Student: The target is trafficking protein particle complex subunit 2-like protein from Rhabditomorpha: MLGVVGFFIYAKENSRLFDSVNPRYAQQLLEIEMFTFCSLDIVDEKSTKASEMFLGQLYNDQKWRSFGYITNTGVRMILVLDATSAASLKDQEIRLIFKRFHGHYCNTISNPFYEIGTPMQSKWLDEGINDLYSISE

The starting nanobody, numbered sequentially, is: QVKLEESGGGLVQAGRSLRLSCAASEHAWNAPFLGWFRQAPGKERESVAVISSSNDRTSYADSVKGRFTISRDNAKKTLYLQMNSLKPEDTAVYYCAAFDLRTKEWSSWGQGTQVTVSS

In silico complex, binder last:
């Protein structure tokens, strides 16, 4: 089934806005953080060549692969999948995941009480990613 | 210049404690991850403890979990390794390093500090 490791959102200056790691990977949190930082490093290179918000694959090792998405305002989103799930999914399926979470992000920032650039507390993001983790079971 | 400098090593009896320090240059300190590694004679260098600069999350080798604590002092740009309940198998040269996102490798290795634990 779909092996989702985590989902992460960063401001254009790379400050963390949202991070979620699938509880299945709770013992590997620092390794996942390192993998995500390596992935984030690649976003600027890919975004200068991009014709769309979806950046495709960013980084991979034998365990995991990451995919990237950048909004018009420079917000960076990273999805980390296990290598098997990443190999079996089509780009269009991954695009749909990002489109959904971009919508949740937009709903979150539309809240007049949200302070732009601060860590997000969003039920939409939390519920959306937890649904995704449930499918991956 | 990227530079890390270890200190605080020495000879100690088993069961005792020692604190290592790692002084960092500005550039090395700004690395996203800092870590302690060790190399015993005839063995490959191994990770001991790693800390994230952004949130202070830590990770430890199983052999040191519960006995060693990595920490950092941002004002002094200094990384620490508190080593409690030392064992003879902890004998090694200890190194600090900073993670280089450009190469995706640990780098800025210091010269190392010797820790020798006697029975």
């Amino acid at each position: 089934m779909l092996g989702v490791v985590g989902f992460f959102i960063y401001a254009k200056e790379n400050s963390r806005l949202f991070d979620s790691v699938n509880p299945r990977y709770a013992q590997q949190l620092l390794e996942i953080e390192m993998f995500t930082f390596c992935s984030l490093d690649i976003v600027d290179e890919k975004s200068t060549k991009a014709s769309e918000m979806f950046l495709g694959q960013l980084y991979n090792d034998q365990k995991w692969r990451s995919f990237g998405y950048i909004t018009n305002t420079g917000v960076r989103m990273i999805l980390v999948l296990d290598a098997t799930s990443a190999a079996s999914l089509k780009d269009q399926e991954i695009r749909l995941i990002f489109k959904r979470f971009h919508g949740h992000y937009c709903n979150t920032i539309s809240n007049p009480f949200y302070e732009i650039g601060t860590p997000m507390q969003s039920k939409w993001l939390d519920e959306g990613i937890n649904d995704l983790y449930s499918i991956s079971e | 210049q990227v530079k890390l400098e270890e200190s605080g090593g020495g000879l100690v009896q088993a069961g005792r404690s020692l604190r290592l320090s790692c002084a960092a240059s500005e550039h090395a300190w700004n690395a996203p991850f800092l870590g302690w590694f060790r190399q015993a004679p005839g063995k490959e260098r191994e990770s001991v403890a790693v800390i994230s600069s952004s949130n202070d999350r830590t990770s430890y080798a199983d052999s040191v979990k519960g006995r060693f604590t990595i920490s950092r002092d941002n004002a002094k740009k200094t990384l620490y390794l508190q080593m409690n309940s030392l064992k003879p198998e902890d004998t090694a040269v200890y190194y600090c390093a900073a993670f280089d996102l450009r190469t995706k490798e640990w780098s800025s290795w210091g010269q190392g500090t010797q820790v020798t634990v006697s029975s």

Tutor: Every structure and binding effect here is a computer prediction, not a measurement.

Student: The first round puts leucine in place of the binder's Phe33 in CDR1 and threonine in place of Ser59 in CDR2. Phe33 rests against the target's helical Leu30, Glu33, Met34 and Phe37, and Ser59 against Leu30.

Tutor: The pair is far inferior by the score, and no reliable pose emerges. Leucine may cover that broad patch poorly, but threonine could also be responsible.

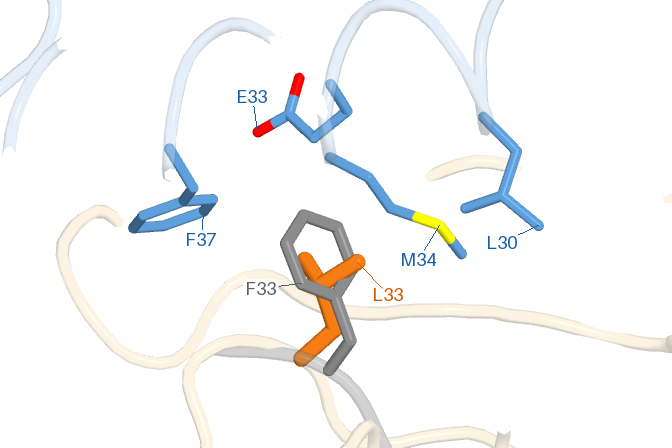
Leucine replacing Phe33 near target Leu30, Glu33, Met34 and Phe37, with old side chain gray, new orange and target blue. Throughout, dashed lines are the polar contacts of just the one model drawn; the discussion ignores those that don't recur across predictions.

Student: What about leucine in place of Arg57 and aspartate in place of CDR3's Leu101? Arg57 salt-bridges target Glu33 and touches Leu29 and Leu30, near the like-charged Arg16. Leu101 meets target Phe37, Cys38 and Asp41.

Tutor: By the score, that is inferior to the start. Its placement is uncertain, but losing a salt bridge and bringing a negative charge toward target Asp41 could both hurt.

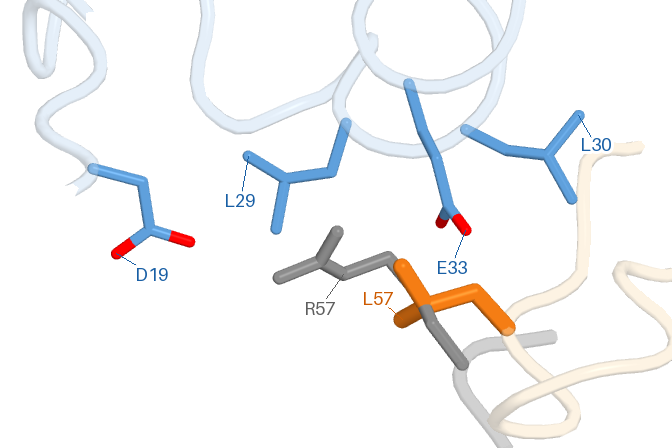
Leucine replacing Arg57 near target Asp19, Leu29, Leu30 and Glu33.

Student: Next, in CDR3, come proline in place of Phe99 and serine in place of Lys104. Phe99 lies on target Met34 and Cys38; Lys104 touches Cys38 and Tyr59 and salt-bridges Asp41.

Tutor: This variant is far inferior, with no dependable pose. It presumably sacrifices both hydrophobic packing and charge pairing, and proline may distort the loop.

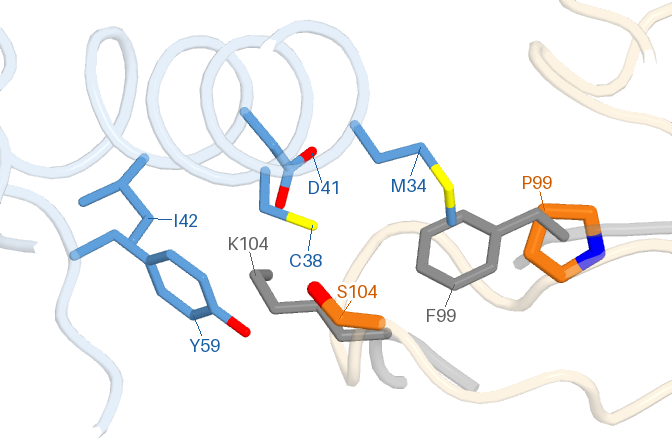
Proline and serine replacing Phe99 and Lys104, overlaid on the earlier pose near target Met34, Cys38 and Asp41.

Student: And valine alone in place of Leu101, which contacts target Phe37, Cys38 and Asp41?

Tutor: Valine is superior by the score and becomes the running best. It keeps Phe37 and Asp41 but lets go of Cys38. A shorter hydrophobic group may sit more comfortably against the helix.

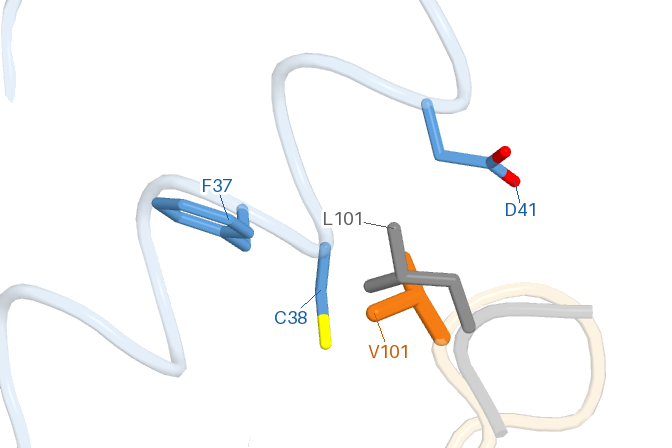
Valine replacing Leu101 near target Phe37, Cys38 and Asp41.

Student: Now CDR2 takes threonine in place of Ile51, which grazes target Leu30, and isoleucine in place of Ser52, which hydrogen-bonds to target Glu33.

Tutor: The result is far inferior to the running best and cannot be placed confidently. Isoleucine has no hydroxyl for that bond, though threonine might also unsettle the loop.

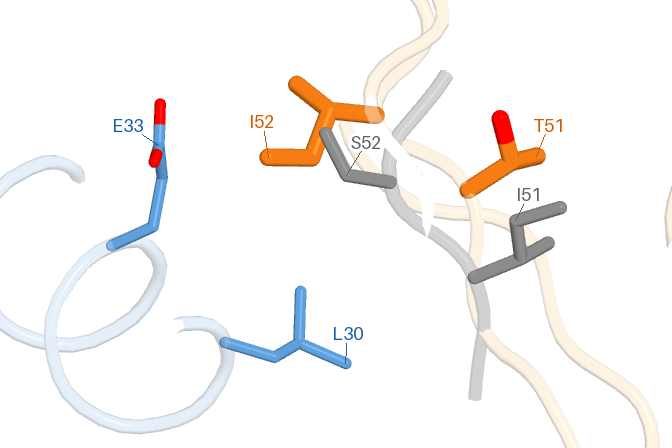
Isoleucine and threonine replacing Ser52 and Ile51 near target Leu30 and Glu33.

Student: How about glutamate in place of Ser54, also hydrogen-bonded to target Glu33, and leucine in place of Thr103, which has no lasting target contact?

Tutor: Together they are superior by the score, so both carry forward. Glu54 leans on target Phe37, Leu103 stays off the target, and the binder's Arg102 gains a salt bridge to Asp41. That bridge may help, but neither edit can be credited alone.

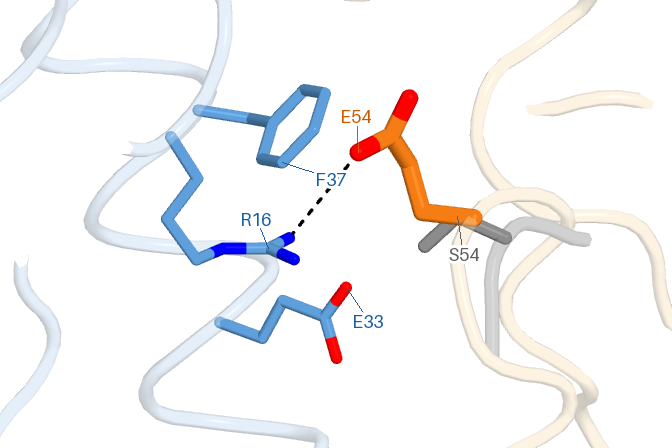
Glutamate replacing Ser54 near target Arg16, Glu33 and Phe37.

Student: Then comes tyrosine in place of Phe33, now against target Glu33, Met34 and Phe37, with alanine in place of Thr58, which brushes target Leu30.

Tutor: By the score this is far inferior, and the pose is unresolved. Burying a hydroxyl against a mostly hydrophobic patch could be costly, although alanine's share is unknown.

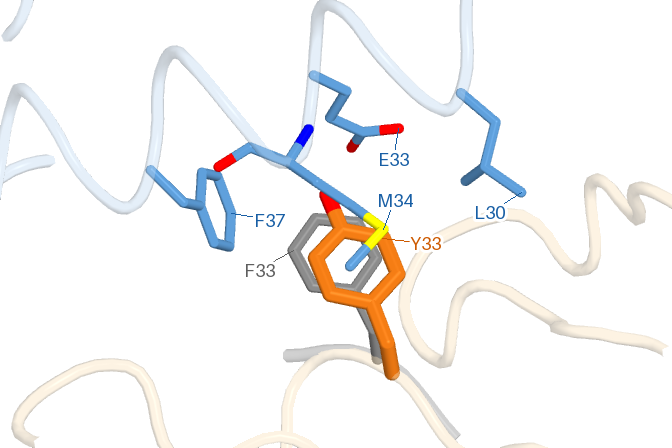
Tyrosine replacing Phe33 near target Leu30, Glu33, Met34 and Phe37.

Student: What of leucine in place of both Ala31 and Asn55? Ala31 makes no consistent target contact, while Asn55 hydrogen-bonds to target Glu33.

Tutor: That design is superior and takes over as the running best. Leu31 remains off the target, Leu55 settles against Arg16 in a target loop, and the binder's Arg57 adds a salt bridge to target Asp19. These contacts plausibly outweigh the lost hydrogen bond, though the edits are not separated.

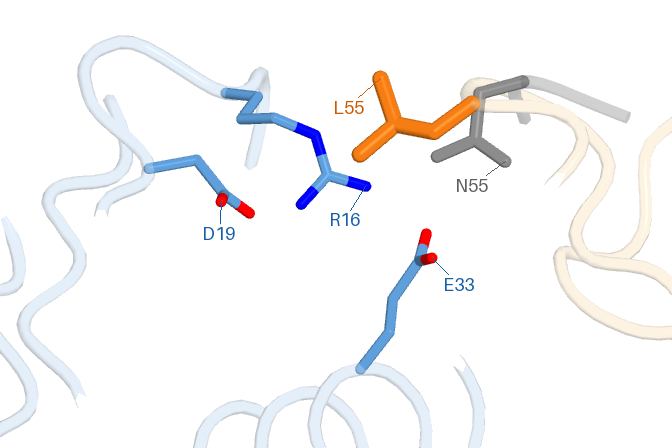
Leucine replacing Asn55 near target Arg16, Asp19 and Glu33.

Student: Next is phenylalanine in place of CDR2's Val50, which touches target Leu30, and threonine in place of Phe99, on target Met34 and Cys38.

Tutor: The combination is far inferior by the score. Phe50 reaches Met34 as well as Leu30, but Thr99 loses its hold. The binder's Val101 also leaves target Phe37 and Asp41, and Lys104 leaves Cys38, suggesting that the new ring cannot make up for a loosened CDR3.

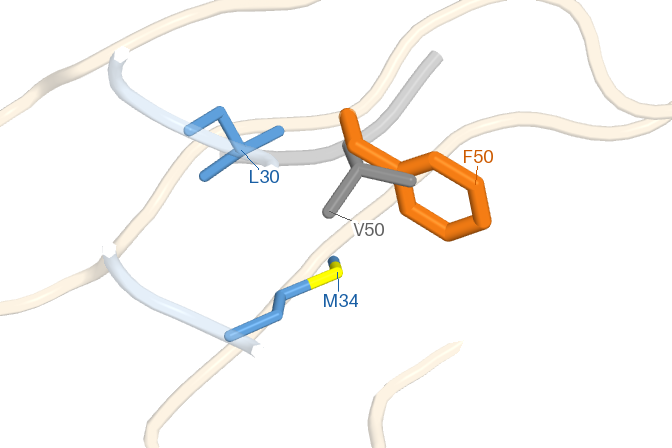
Phenylalanine replacing Val50 near target Leu30 and Met34.

Student: And tryptophan in place of that same Phe99, with valine in place of Arg102, which lies against target Asp41 and salt-bridges it?

Tutor: It is far inferior to the running best. Trp99 keeps Met34 but not Cys38, Val102 has no stable contact, and Val101 slips off Asp41. An oversized ring, the missing charge, or both may be responsible.

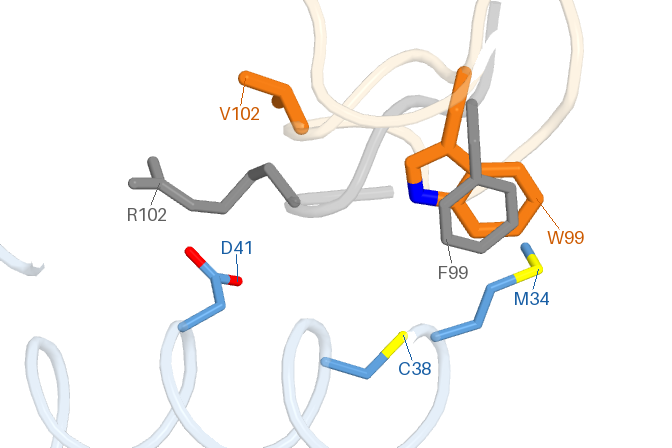
Tryptophan and valine replacing Phe99 and Arg102 near target Met34, Cys38 and Asp41.

Student: Suppose tyrosine goes in place of Phe33, on target Glu33, Met34 and Phe37, and isoleucine in place of Phe99, on Met34 and Cys38?

Tutor: By the score that is far inferior, without a trustworthy pose. Both rings flanking target Met34 change, perhaps spoiling the hydrophobic center. Tyr33 has now fared poorly with different partners, which is suggestive but does not isolate it.

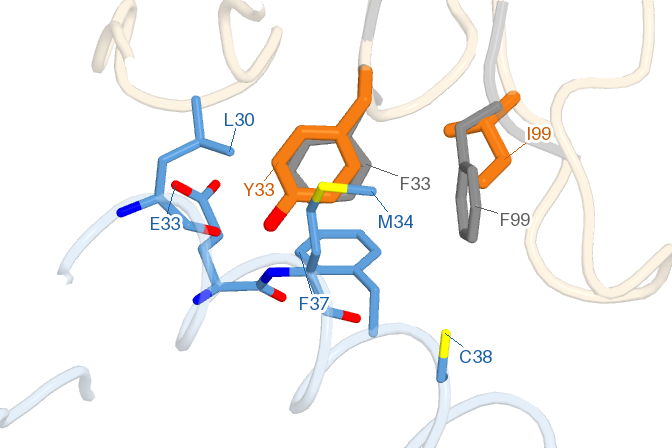
Tyrosine and isoleucine replacing Phe33 and Phe99, overlaid on the earlier pose near target Met34, Phe37 and Cys38.

Student: What about just glycine in place of CDR1's Pro32, which sits against target Phe37?

Tutor: Glycine is inferior by the score. It loses Phe37, although the binder's Val101 picks up target Cys38. Proline probably supplies both a surface for the aromatic ring and stiffness for the loop.

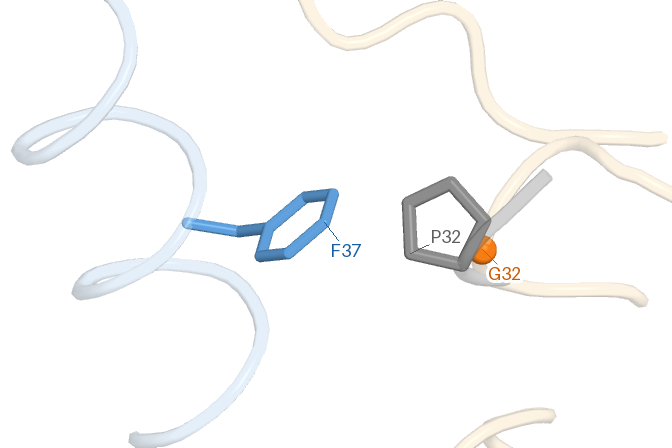
Glycine replacing Pro32 near target Phe37.

Student: Now we have aspartate in place of Glu54 and arginine in place of Lys104. Glu54 by now touches and salt-bridges target Arg16; Lys104 contacts target Cys38 and Tyr59 and bridges Asp41.

Tutor: Although both charges are preserved, the pair is inferior. Asp54 still bridges Arg16 but sits near the like-charged Glu33. Arg104 touches Cys38, Ile42 and Tyr59 without bridging Asp41. The binder's Val101 gains Cys38, while Arg102 loses packing on Asp41. Side-chain length and shape seem to matter alongside charge.

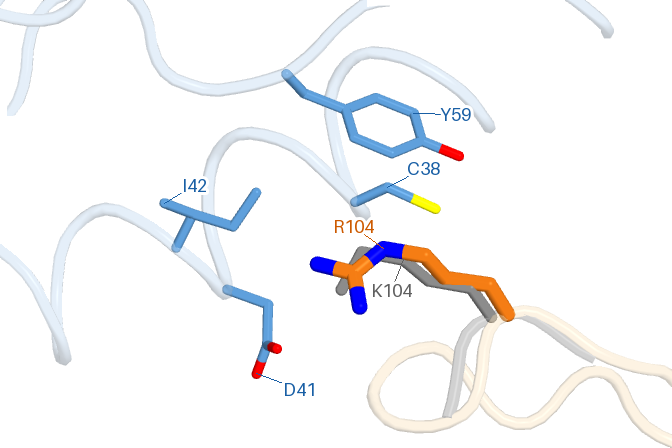
Arginine replacing Lys104 near target Cys38, Asp41, Ile42 and Tyr59.

Student: How does alanine in place of Ser52, hydrogen-bonded to target Glu33, fare with tyrosine in place of Phe99, on target Met34 and Cys38?

Tutor: Far inferior, by the score. Tyr99 keeps both contacts and Val101 gains Cys38, but Ala52 only skims Leu30 and Glu33. The binder also loses Arg57's packing on Leu30, Arg102's on Asp41, and a hydrogen bond from Ser59 to target Glu31. Removing serine's hydroxyl may loosen CDR2, though tyrosine could contribute.

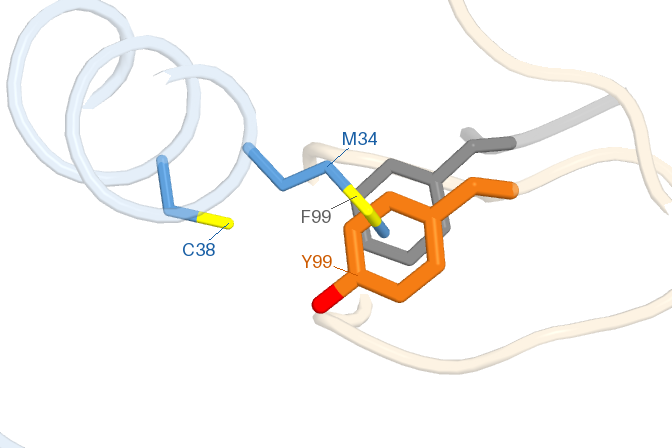
Tyrosine replacing Phe99 near target Met34 and Cys38.

Student: And lysine in place of Arg102, which touches and salt-bridges target Asp41?

Tutor: The two are about level by the score, so arginine stays. Lysine makes the same contacts, suggesting that either long, positive side chain serves here.

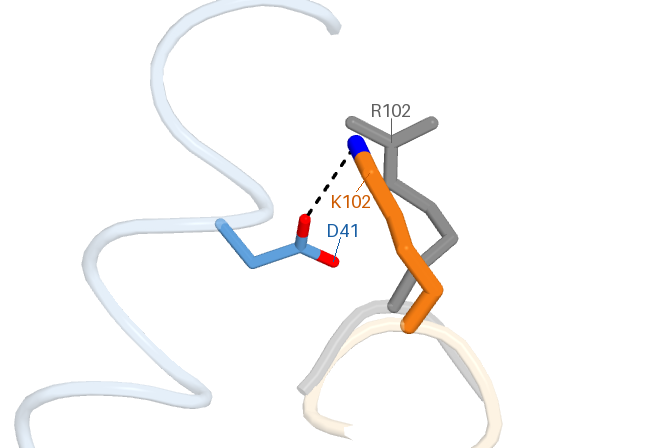
Lysine replacing Arg102 near target Asp41.

Student: Which design is best overall?

Tutor: The one carrying Leu31, Glu54, Leu55, Val101 and Leu103. It is far superior to the start by the score, with a confidently predicted interface: QVKLEESGGGLVQAGRSLRLSCAASEHAWNLPFLGWFRQAPGKERESVAVISSELDRTSYADSVKGRFTISRDNAKKTLYLQMNSLKPEDTAVYYCAAFDVRLKEWSSWGQGTQVTVSS

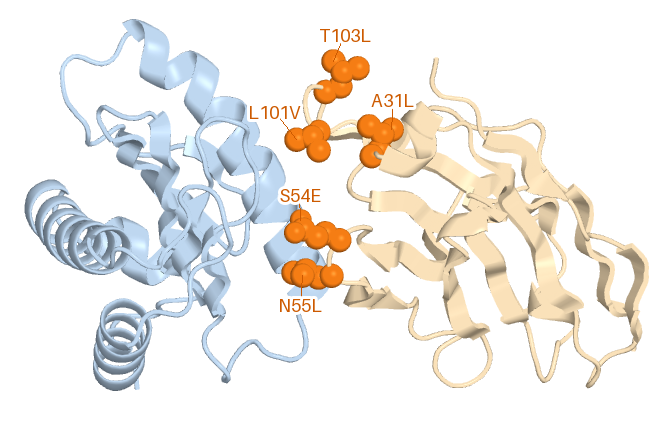
The final complex, target pale blue and binder pale orange, with changed side chains as orange spheres.

Student: So what does this target want from a binder?

Tutor: The predictions favor hydrophobic cover along its helix. The binder's Phe33, Phe99 and Trp106 gather on target Met34, Pro32 and a compact Val101 meet Phe37, and Val50 meets Leu30.

Around that center, they favor matched polar partners: binder Ser52 and Arg57 for target Glu33, Arg57 also for Asp19, Ser59 for Glu31, and Glu54 with Leu55 for Arg16. Target Asp41 suits lysine at binder position 104 and arginine or lysine at 102.

They disfavor glycine at binder position 32. Replacing Phe33, Phe99 or Ser52, or removing the positive charges facing Glu33 and Asp41, also looks best avoided, though that evidence comes entirely from paired edits.